Mutational review of a minibinder against a GreA/GreB family elongation factor

Target, a GreA/GreB family elongation factor from Actinomycetes: MSDQKDTVWMTAATLASLEAELEELGRRADADADRLREIELRDLIRRAEVGAKPDDGLVEPGMTVTVRFTRDGSEETFLLGSRELVKQGGQVDLDVYSPSSPLGAAITGRSVGETVSFAAPNGSTLEVAVVSAVPFG

Starting design, an 81-residue minibinder: SPEAYRGTREMRELYGEMRKLFRVLTEEEREQLLTPEGKEKLLQYFAAPQPPAVAGDSRFQAQFQLLYEEMKALEERKRRQ

Computed backbone of the complex, before any changes:
């Protein structure tokens, strides 16, 4: 069910790879597992959004984000997006964090300059500041 | 093993995330995660963002187990220096 959002960001290379996979399945597929994959591919392709996001400092999938951890001042730079939908279609040298991870969820929808918290696995609170957010690509 | 880890981008990224997490935690918090109960919490932490098919997949589980044992060995080595 995709009623929370209509699109999912991915690289153009990944979209092309999904389209090629769907075409191949259509030529040979009769197994139940192939039918399930076919349904998944049609949904992903229908929802696909490709191309650079606006350069507005808003953290969203498709942005390269730098955060700073308050505890030790360390910084991490990564592409916000689904690892499968970024890496499947080609070469991406950046680390990729999911928007559904605790860190990813905490920063999605925030802007450069904001500080947010999320839970560590042990239950303690971690805090990051959004240092930069620029379009990938 | 670290060599197998270097052979896949997905494993490298997961390991990097796990190392970053452990770096920002206190020693006591790291020790909590190196117990059987903590291992399960850590597994749930890294499994949560995955699609259900991936989270339950034996490949993901094996990758997590390998990296967890590497982190555990690394923390034990630090205590002996």
């Amino acid at each position: 069910m995709s009623d929370q959002k209509d699109t999912v960001w991915m690289t153009a290379a990944t979209l092309a790879s999904l389209e090629a996979e769907l075409e191949e399945l259509g030529r040979r597929a009769d197994a139940d597992a192939d039918r399930l994959r076919e349904i998944e591919l049609r949904d992903l392709i229908r929802r696909a959004e490709v191309g650079a996001k606006p350069d507005d400092g808003l953290v969203e999938p498709g942005m390269t984000v730098t955060v700073r951890f308050t505890r030790d001042g360390s910084e991490e730079t990564f592409l916000l997006g689904s690892r499968e939908l970024v890496k499947q279609g080609g070469q991406v040298d950046l680390d990729v964090y999911s928007p559904s991870s605790p860190l990813g969820a905490a920063i999605t929808g925030r802007s450069v300059g904001e500080t947010v918290s999320f839970a560590a696995p042990n239950g303690s609170t971690l805090e990051v500041a959004v240092v930069s957010a620029v379009p990938f690509g | 093993s670290p060599e197998a880890y270097r052979g896949t981008r997905e494993m490298r990224e997961l390991y990097g995330e796990m190392r970053k997490l452990f770096r920002v935690l206190t020693e006591e918090e790291r020790e909590q995660l190196l117990t059987p109960e903590g291992k399960e919490k850590l597994l749930q932490y890294f499994a949560a963002p995955q699609p259900p098919a991936v989270a339950g997949d034996s490949r993901f589980q094996a990758q997590f187990q390998l990296l967890y044992e590497e982190m555990k060995a690394l923390e034990e080595r630090k205590r002996r220096q």

The site on the target combined nonpolar residues (Phe69, Pro102, Pro121, Leu126) with charged and polar ones (Arg71, Glu76, Arg83, Asp95, Asn122). The binder's first helix ran from target Arg83 past Tyr97 to Phe69, its second met the loop carrying Asn122, and its third lay against Pro102 and Pro121.

All structures and binding outcomes here were predicted by computation, and none was measured. Each mutant was compared with the parent, meaning the best design up to that point.

1. Q32L replaced a glutamine in the binder's second helix that hydrogen-bonded to target Asn122. The mutant underperformed in silico. Leu32 made no lasting contact with the target, although binder Tyr45 gained a hydrogen bond to the backbone of target Ala119. A greasy side chain may have been ill suited to this polar edge, where it found nothing to pack against.

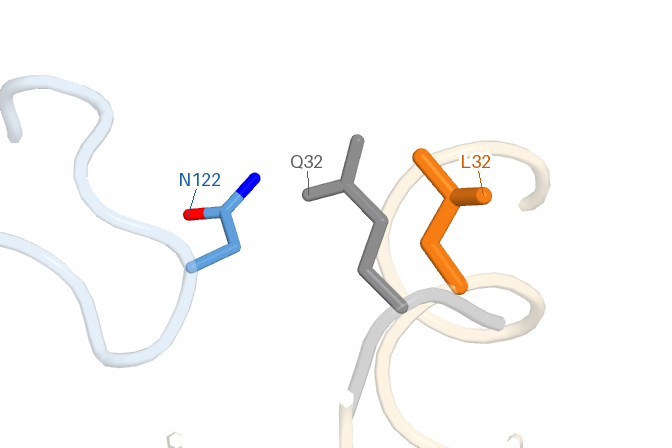
Q32L beside target Asn122, with the old side chain in gray, the new one in orange and the target in blue. In every panel, a dashed line is a polar contact in that particular model; the discussion ignores those that don't recur across predictions.

2. V24I enlarged a first-helix valine that rested on target Phe69 and Leu126 and made a backbone hydrogen bond with target Arg71. Predicted binding was essentially unchanged, and the parent was kept. Ile24 retained Phe69 and the hydrogen bond but leaned on Arg71 instead of Leu126. Another branched hydrocarbon could apparently do the same job, with no benefit from the extra carbon.

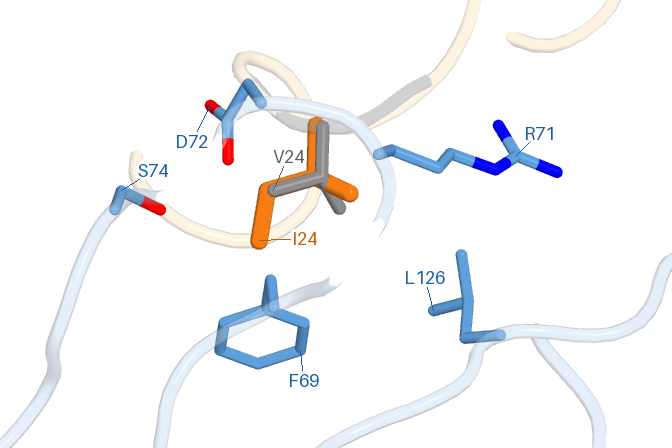
V24I with target Phe69, Arg71, Asp72, Ser74 and Leu126.

3. Y45H changed the third-helix tyrosine lying against target Pro102, Ala120 and Pro121. This was predicted to weaken binding greatly. His45 touched the same residues, so the contacts alone did not explain the drop. Aromatic rings stack well on proline, and the smaller, more polar imidazole may have covered this surface less effectively.

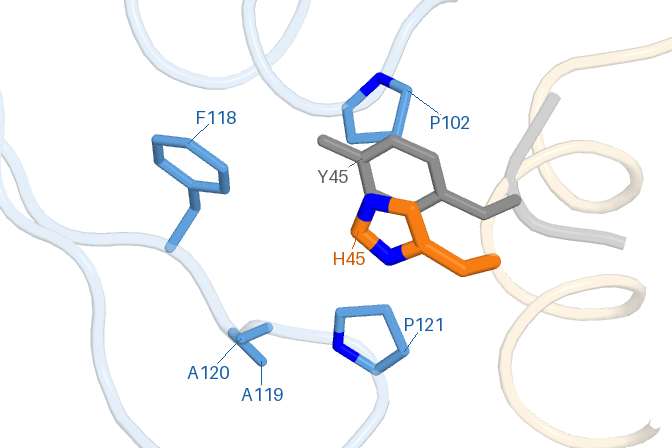
Y45H with target Pro102 and Phe118 through Pro121.

4. E29S shortened a second-helix glutamate that formed a salt bridge with target Arg71, hydrogen-bonded to Ser124 and lay against Asn122. The mutant came out level in the prediction and was not adopted. Ser29 hydrogen-bonded to Asn122, while binder Val24 lost touch with target Leu126. The salt bridge seemed dispensable when a small polar residue could still engage the loop.

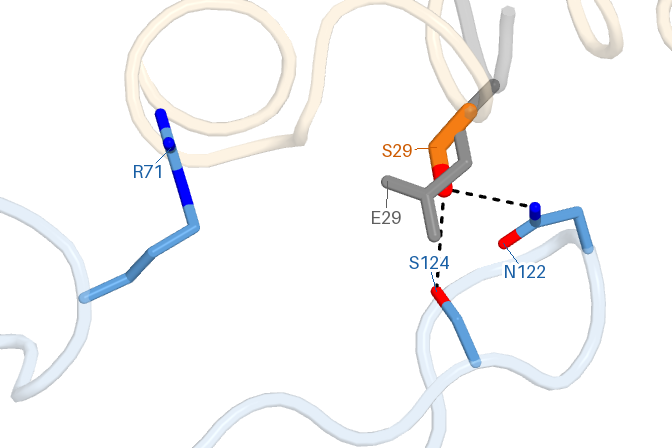
E29S with target Arg71, Asn122 and Ser124.

5. Q32S put serine in place of the glutamine that hydrogen-bonded to target Asn122. Predicted binding stayed about the same, so Gln32 remained. Ser32 only grazed Asn122, suggesting that the hydrogen bond was worth little. The earlier penalty for leucine therefore more likely reflected its hydrophobic bulk than the missing bond.

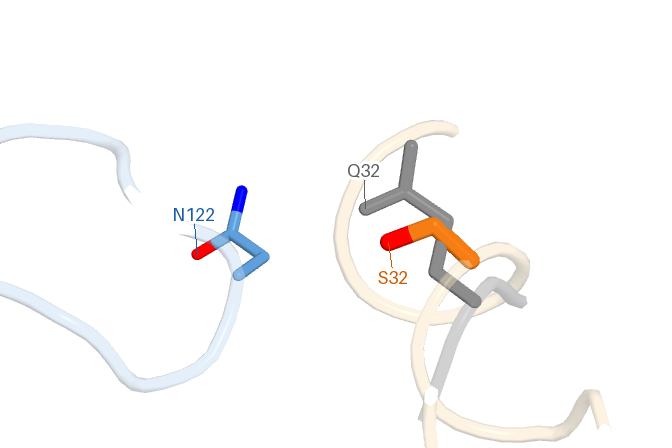
Q32S beside target Asn122.

6. V24N placed an amide where the binder's valine met target Phe69 and Leu126. It came out far behind in the prediction. No reliable bound arrangement emerged from which to read new contacts. Asparagine probably paid for giving up water against a nonpolar patch that offered it no good hydrogen-bonding partner.

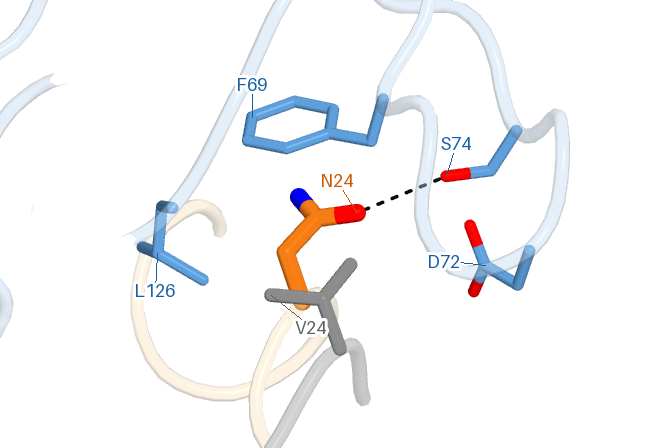
V24N with target Phe69, Asp72, Ser74 and Leu126.

7. L25V altered a leucine in the loop after the binder's first helix, which only brushed target Arg71, Ala120, Asn122 and Leu126. Predicted binding was sharply reduced, and the binder's placement became uncertain. Such light contacts did not account for so large an effect. Leucine's shape may have helped set the turn between the helices and so position Val24 and Glu29.

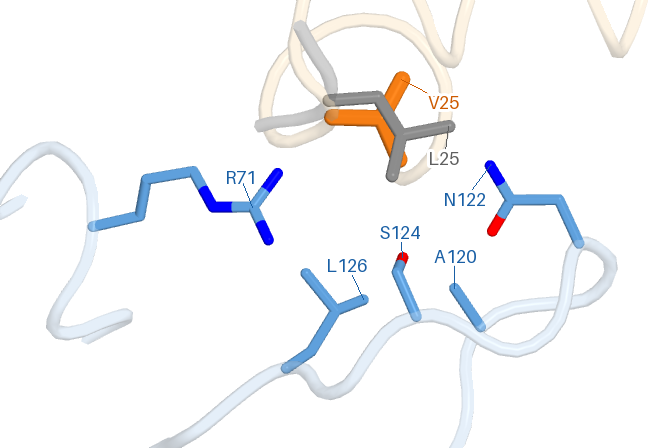
L25V with target Arg71, Ala120, Asn122, Ser124 and Leu126.

8. E29L exchanged the glutamate contacting target Arg71, Asn122 and Ser124 for a hydrocarbon. The mutant underperformed badly in silico, with no convincing model of the complex. Since serine had been tolerated, loss of charge alone was an unlikely cause. Leucine may have crowded these polar groups while being unable to hydrogen-bond with any of them.

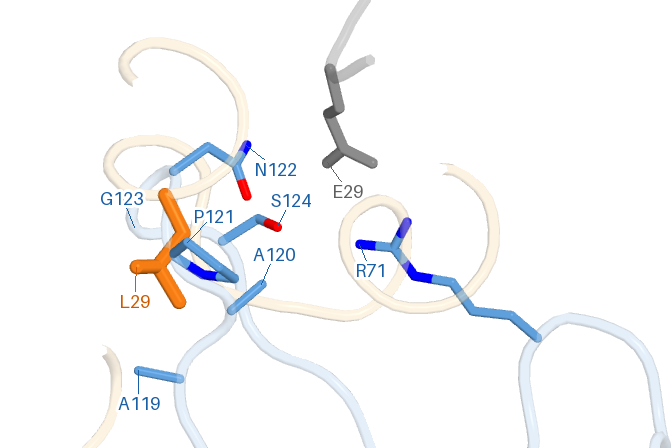
E29L overlaid on the parent's pose, with target Arg71 and Ala119 through Ser124.

9. L25F introduced an aromatic ring at the loop leucine that lightly touched target Arg71, Ala120, Asn122 and Leu126. The mutation was predicted to weaken binding. Phe25 sat against target Ala120, Pro121, Asn122 and Leu126, but the salt bridges from binder Lys20 to target Asp95 and binder Arg23 to target Glu76 disappeared. Binder Arg12 paired with Asp95 instead. The ring perhaps disturbed the seating of the first helix, and its fuller packing did not make up the cost.

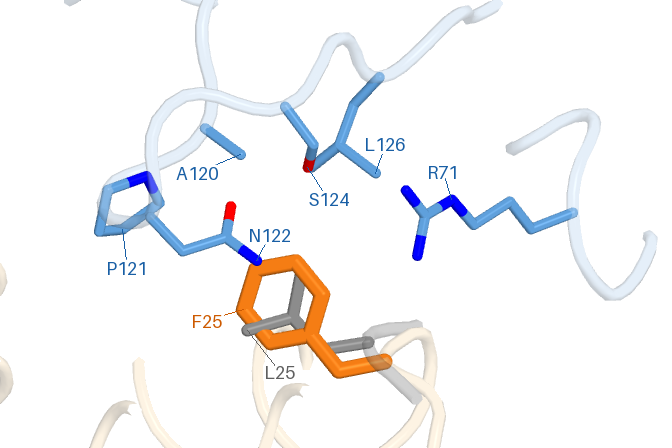
L25F with target Arg71, Ala120, Pro121, Asn122, Ser124 and Leu126.

10. V24T swapped a methyl for a hydroxyl on the valine facing target Phe69 and Leu126. Predicted binding fell steeply, and the complex could not be modelled with confidence. Threonine has nearly the shape of valine, so the result pointed to polarity as the problem, in agreement with asparagine.

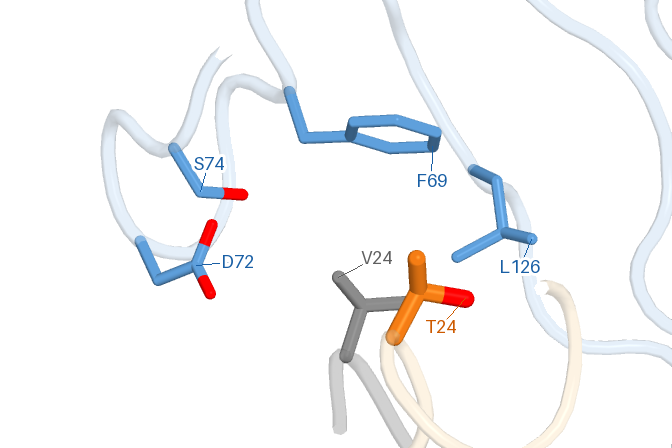
V24T with target Phe69, Asp72, Ser74 and Leu126.

11. V24P put proline at the end of the first helix, where valine contacted target Phe69, Leu126 and Arg71. This mutant finished far behind the parent in the prediction and had no dependable binding mode. Although nonpolar, proline lacks a backbone NH and restricts the chain, so it probably distorted the helix end as well as removing valine's packing.

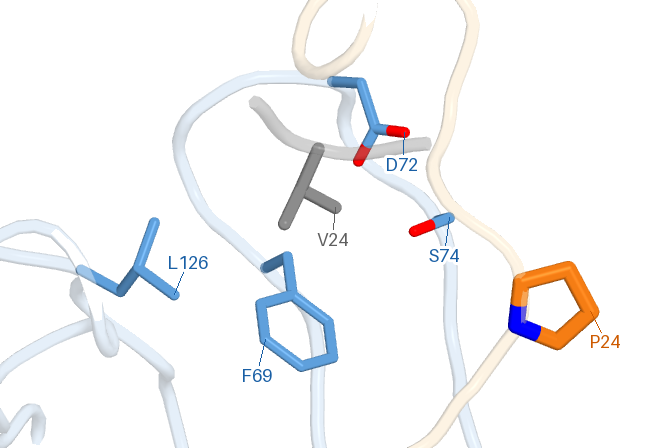
V24P overlaid on the parent's pose, with target Phe69, Asp72, Ser74 and Leu126.

12. G16A added a methyl group to a first-helix glycine that had no persistent target contact. The mutant outperformed in silico and became the new parent. Ala16 made no persistent contact either, but the binder shifted on the target. Binder Arg9 gained a salt bridge with target Glu84, binder Glu17 a hydrogen bond to target Ser101, and binder Met18 a contact with target Pro121, while binder Glu13 lost its salt bridge to target Arg83. Alanine favors helix much more than glycine does, so a steadier helix was a plausible cause.

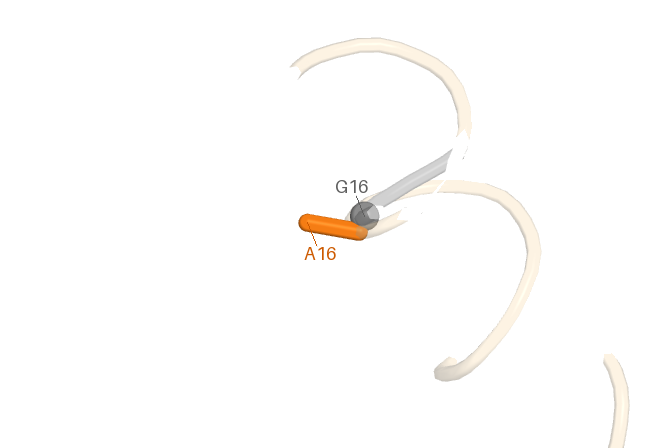
G16A with the old binder overlaid on the new pose and no target residue near enough to draw.

13. V24A, made on the Ala16 parent, trimmed the valine that now contacted target Phe69, Asp72 and Leu126. It was predicted to weaken binding severely, leaving no trustworthy pose. A lone methyl was probably too short to cover the patch. The series so far suggested that this position needed both nonpolar character and the bulk of valine or isoleucine.

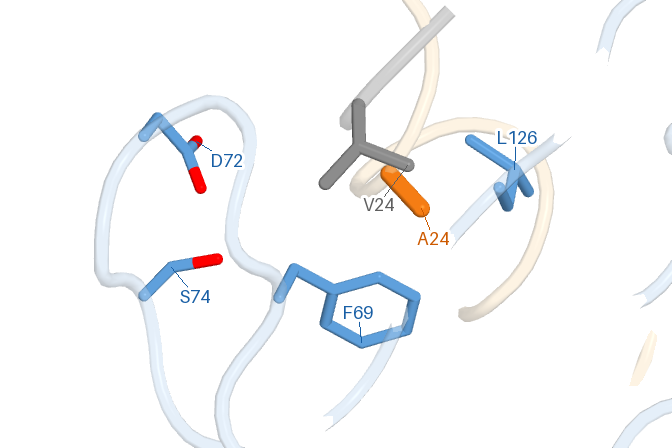
V24A with target Phe69, Asp72, Ser74 and Leu126.

14. E29D kept the charge but shortened the side chain that reached target Arg71, Asn122 and Ser124. Predicted binding was reduced. Asp29 hydrogen-bonded to Asn122 and Ser124 but no longer paired with Arg71, and the binder moved, losing the contacts that its Arg9, Glu17 and Met18 had gained with G16A. Serine had done without the salt bridge, so the cost may have come from that movement or from holding an unpaired charge against the loop.

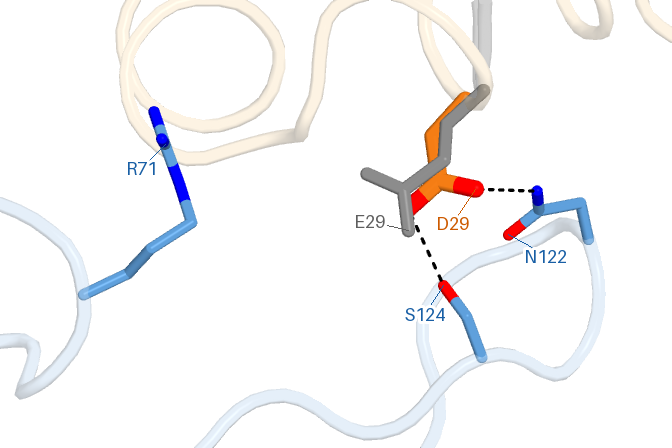
E29D with target Arg71, Asn122 and Ser124.

15. E17Y replaced a first-helix glutamate that lay on target Tyr97 and hydrogen-bonded to Ser101 and the Ser98 backbone. The prediction showed little difference, and the parent stood. Tyr17 kept only the Tyr97 contact. In a shifted pose, binder Glu13 paired with target Arg83 and hydrogen-bonded to the target Val96 backbone, while binder Leu21 left target Phe69. Gains and losses seem to have cancelled.

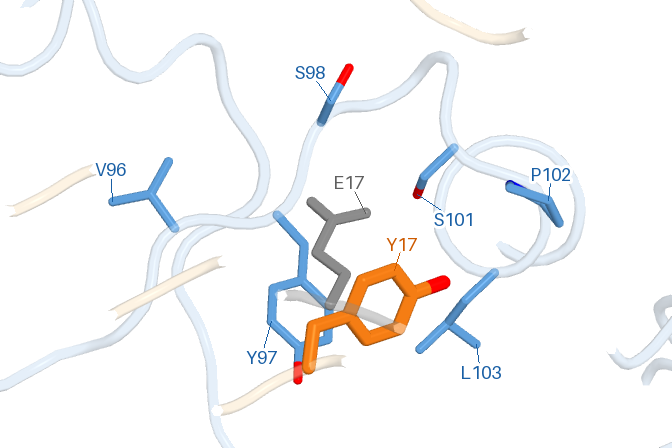
E17Y with target Val96, Tyr97, Ser98, Ser101, Pro102 and Leu103.

16. K20S removed a first-helix lysine that lay along target Asp95 and Tyr97 and formed a salt bridge with Asp95. The mutant came out behind in the prediction. Ser20 touched target Phe69 and hydrogen-bonded to Glu76 and Tyr97, but the pose changed. Binder Leu21 lost target Phe69, binder Met18 lost target Pro121, and binder Val24 lost its backbone hydrogen bond with target Arg71. A long, positive side chain probably suited this acidic stretch better.

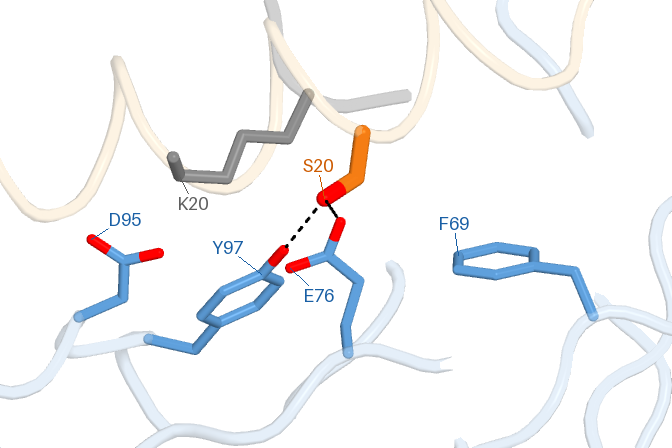
K20S with target Phe69, Glu76, Asp95 and Tyr97.

17. E29Q substituted a neutral amide for the carboxylate facing target Arg71, Asn122 and Ser124. Predicted binding was greatly reduced, and no well-defined complex was found. Polarity alone was evidently insufficient. One reading of all the variants here was that a bulky side chain fitted only if it could pair with Arg71, whereas serine was small and neutral enough to need no such partner.

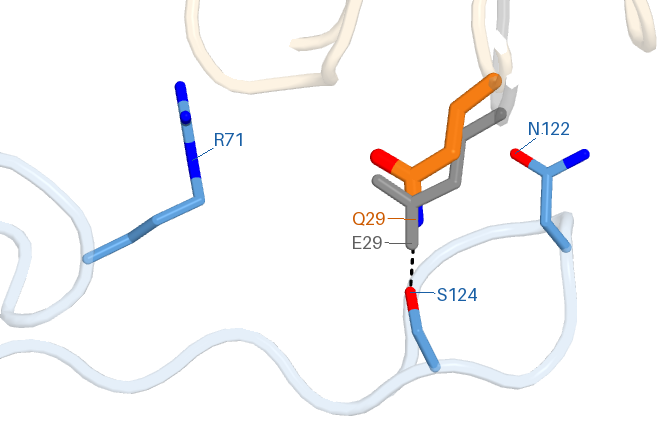
E29Q with target Arg71, Asn122 and Ser124.

18. E13D shortened a first-helix glutamate that, in the Ala16 parent, only skimmed target Arg83 and Glu84. The mutation was predicted to strengthen binding and was carried forward. Asp13 formed a salt bridge with Arg83 and a hydrogen bond to the target Val96 backbone, despite lying near the like charge of target Asp95. As the binder resettled, its Lys20 gained target Phe69 and gave up the Asp95 salt bridge, and its Arg9 moved from Glu84 to Arg83. The shorter acid may have held these contacts with less flexibility to lose, since similar ones made by Glu13 in the E17Y mutant had brought no net gain.

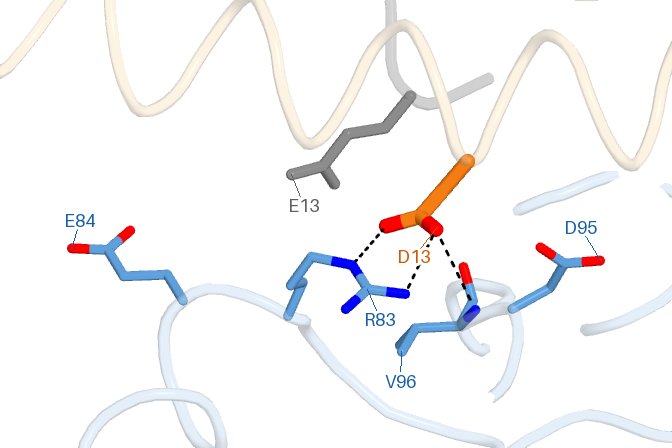
E13D with target Arg83, Glu84, Asp95 and Val96.

19. F46E, made on the parent carrying Asp13 and Ala16, put an acid in place of a third-helix phenylalanine resting on target Pro102. The mutant underperformed by a wide margin in silico and could not be placed reliably on the target. A carboxylate was probably a poor substitute for a ring against proline, and the change may also have disrupted the binder's own packing.

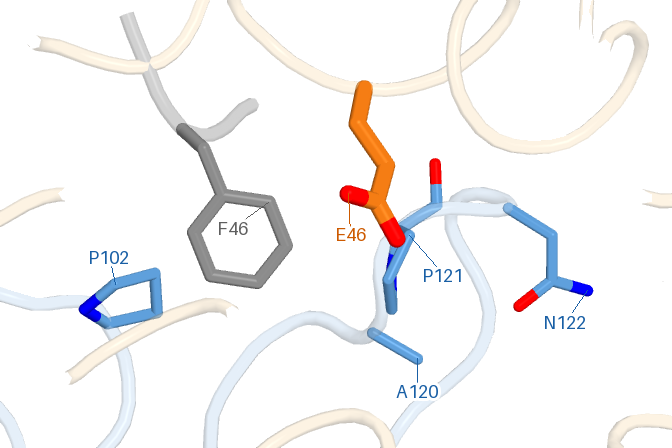
F46E overlaid on the parent's pose, with target Pro102, Ala120, Pro121 and Asn122.

The best design overall was E13D+G16A, which came out far ahead of the starting design in the prediction and had a confidently modelled interface.

Final design: SPEAYRGTREMRDLYAEMRKLFRVLTEEEREQLLTPEGKEKLLQYFAAPQPPAVAGDSRFQAQFQLLYEEMKALEERKRRQ

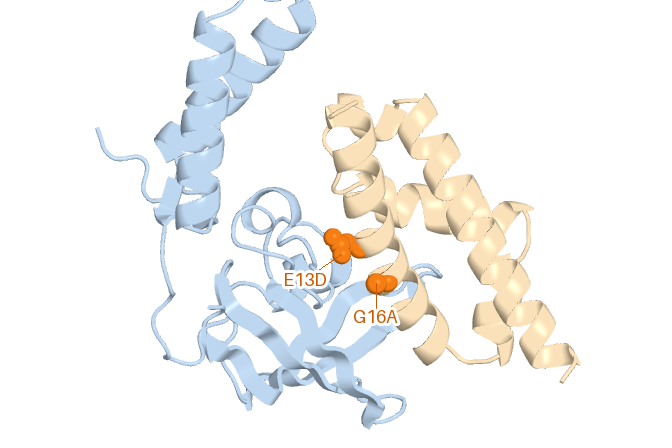
The final complex, with the target in pale blue, the binder in pale orange and the mutated side chains as orange spheres.

The predictions favored a binder that covered two nonpolar areas of this target. At target Phe69 and Leu126, binder position 24 needed a branched hydrocarbon, valine or isoleucine, and polar residues, alanine and proline all fared very poorly. At target Pro102 and Pro121, the preference was for binder Tyr45 and Phe46 over histidine and glutamate, respectively. Binder Leu21, Leu33 and Leu42 added packing in these areas but were not varied. Binder Leu25 was best left alone despite its slight contact.

Among the polar contacts, the predictions favored aspartate at binder position 13, facing target Arg83 and Val96, and lysine over serine at position 20, near target Glu76. Position 29, beside target Arg71 and Asn122, took glutamate or serine, while aspartate and especially glutamine and leucine were disfavored. Position 32 accepted glutamine or serine but not leucine, and position 17 tolerated tyrosine. Alanine was preferred to glycine at position 16, probably for the sake of the helix. The changes to avoid were those that shrank the nonpolar anchors or made them polar, and those that put hydrocarbon bulk against the polar side of the target's Asn122 loop.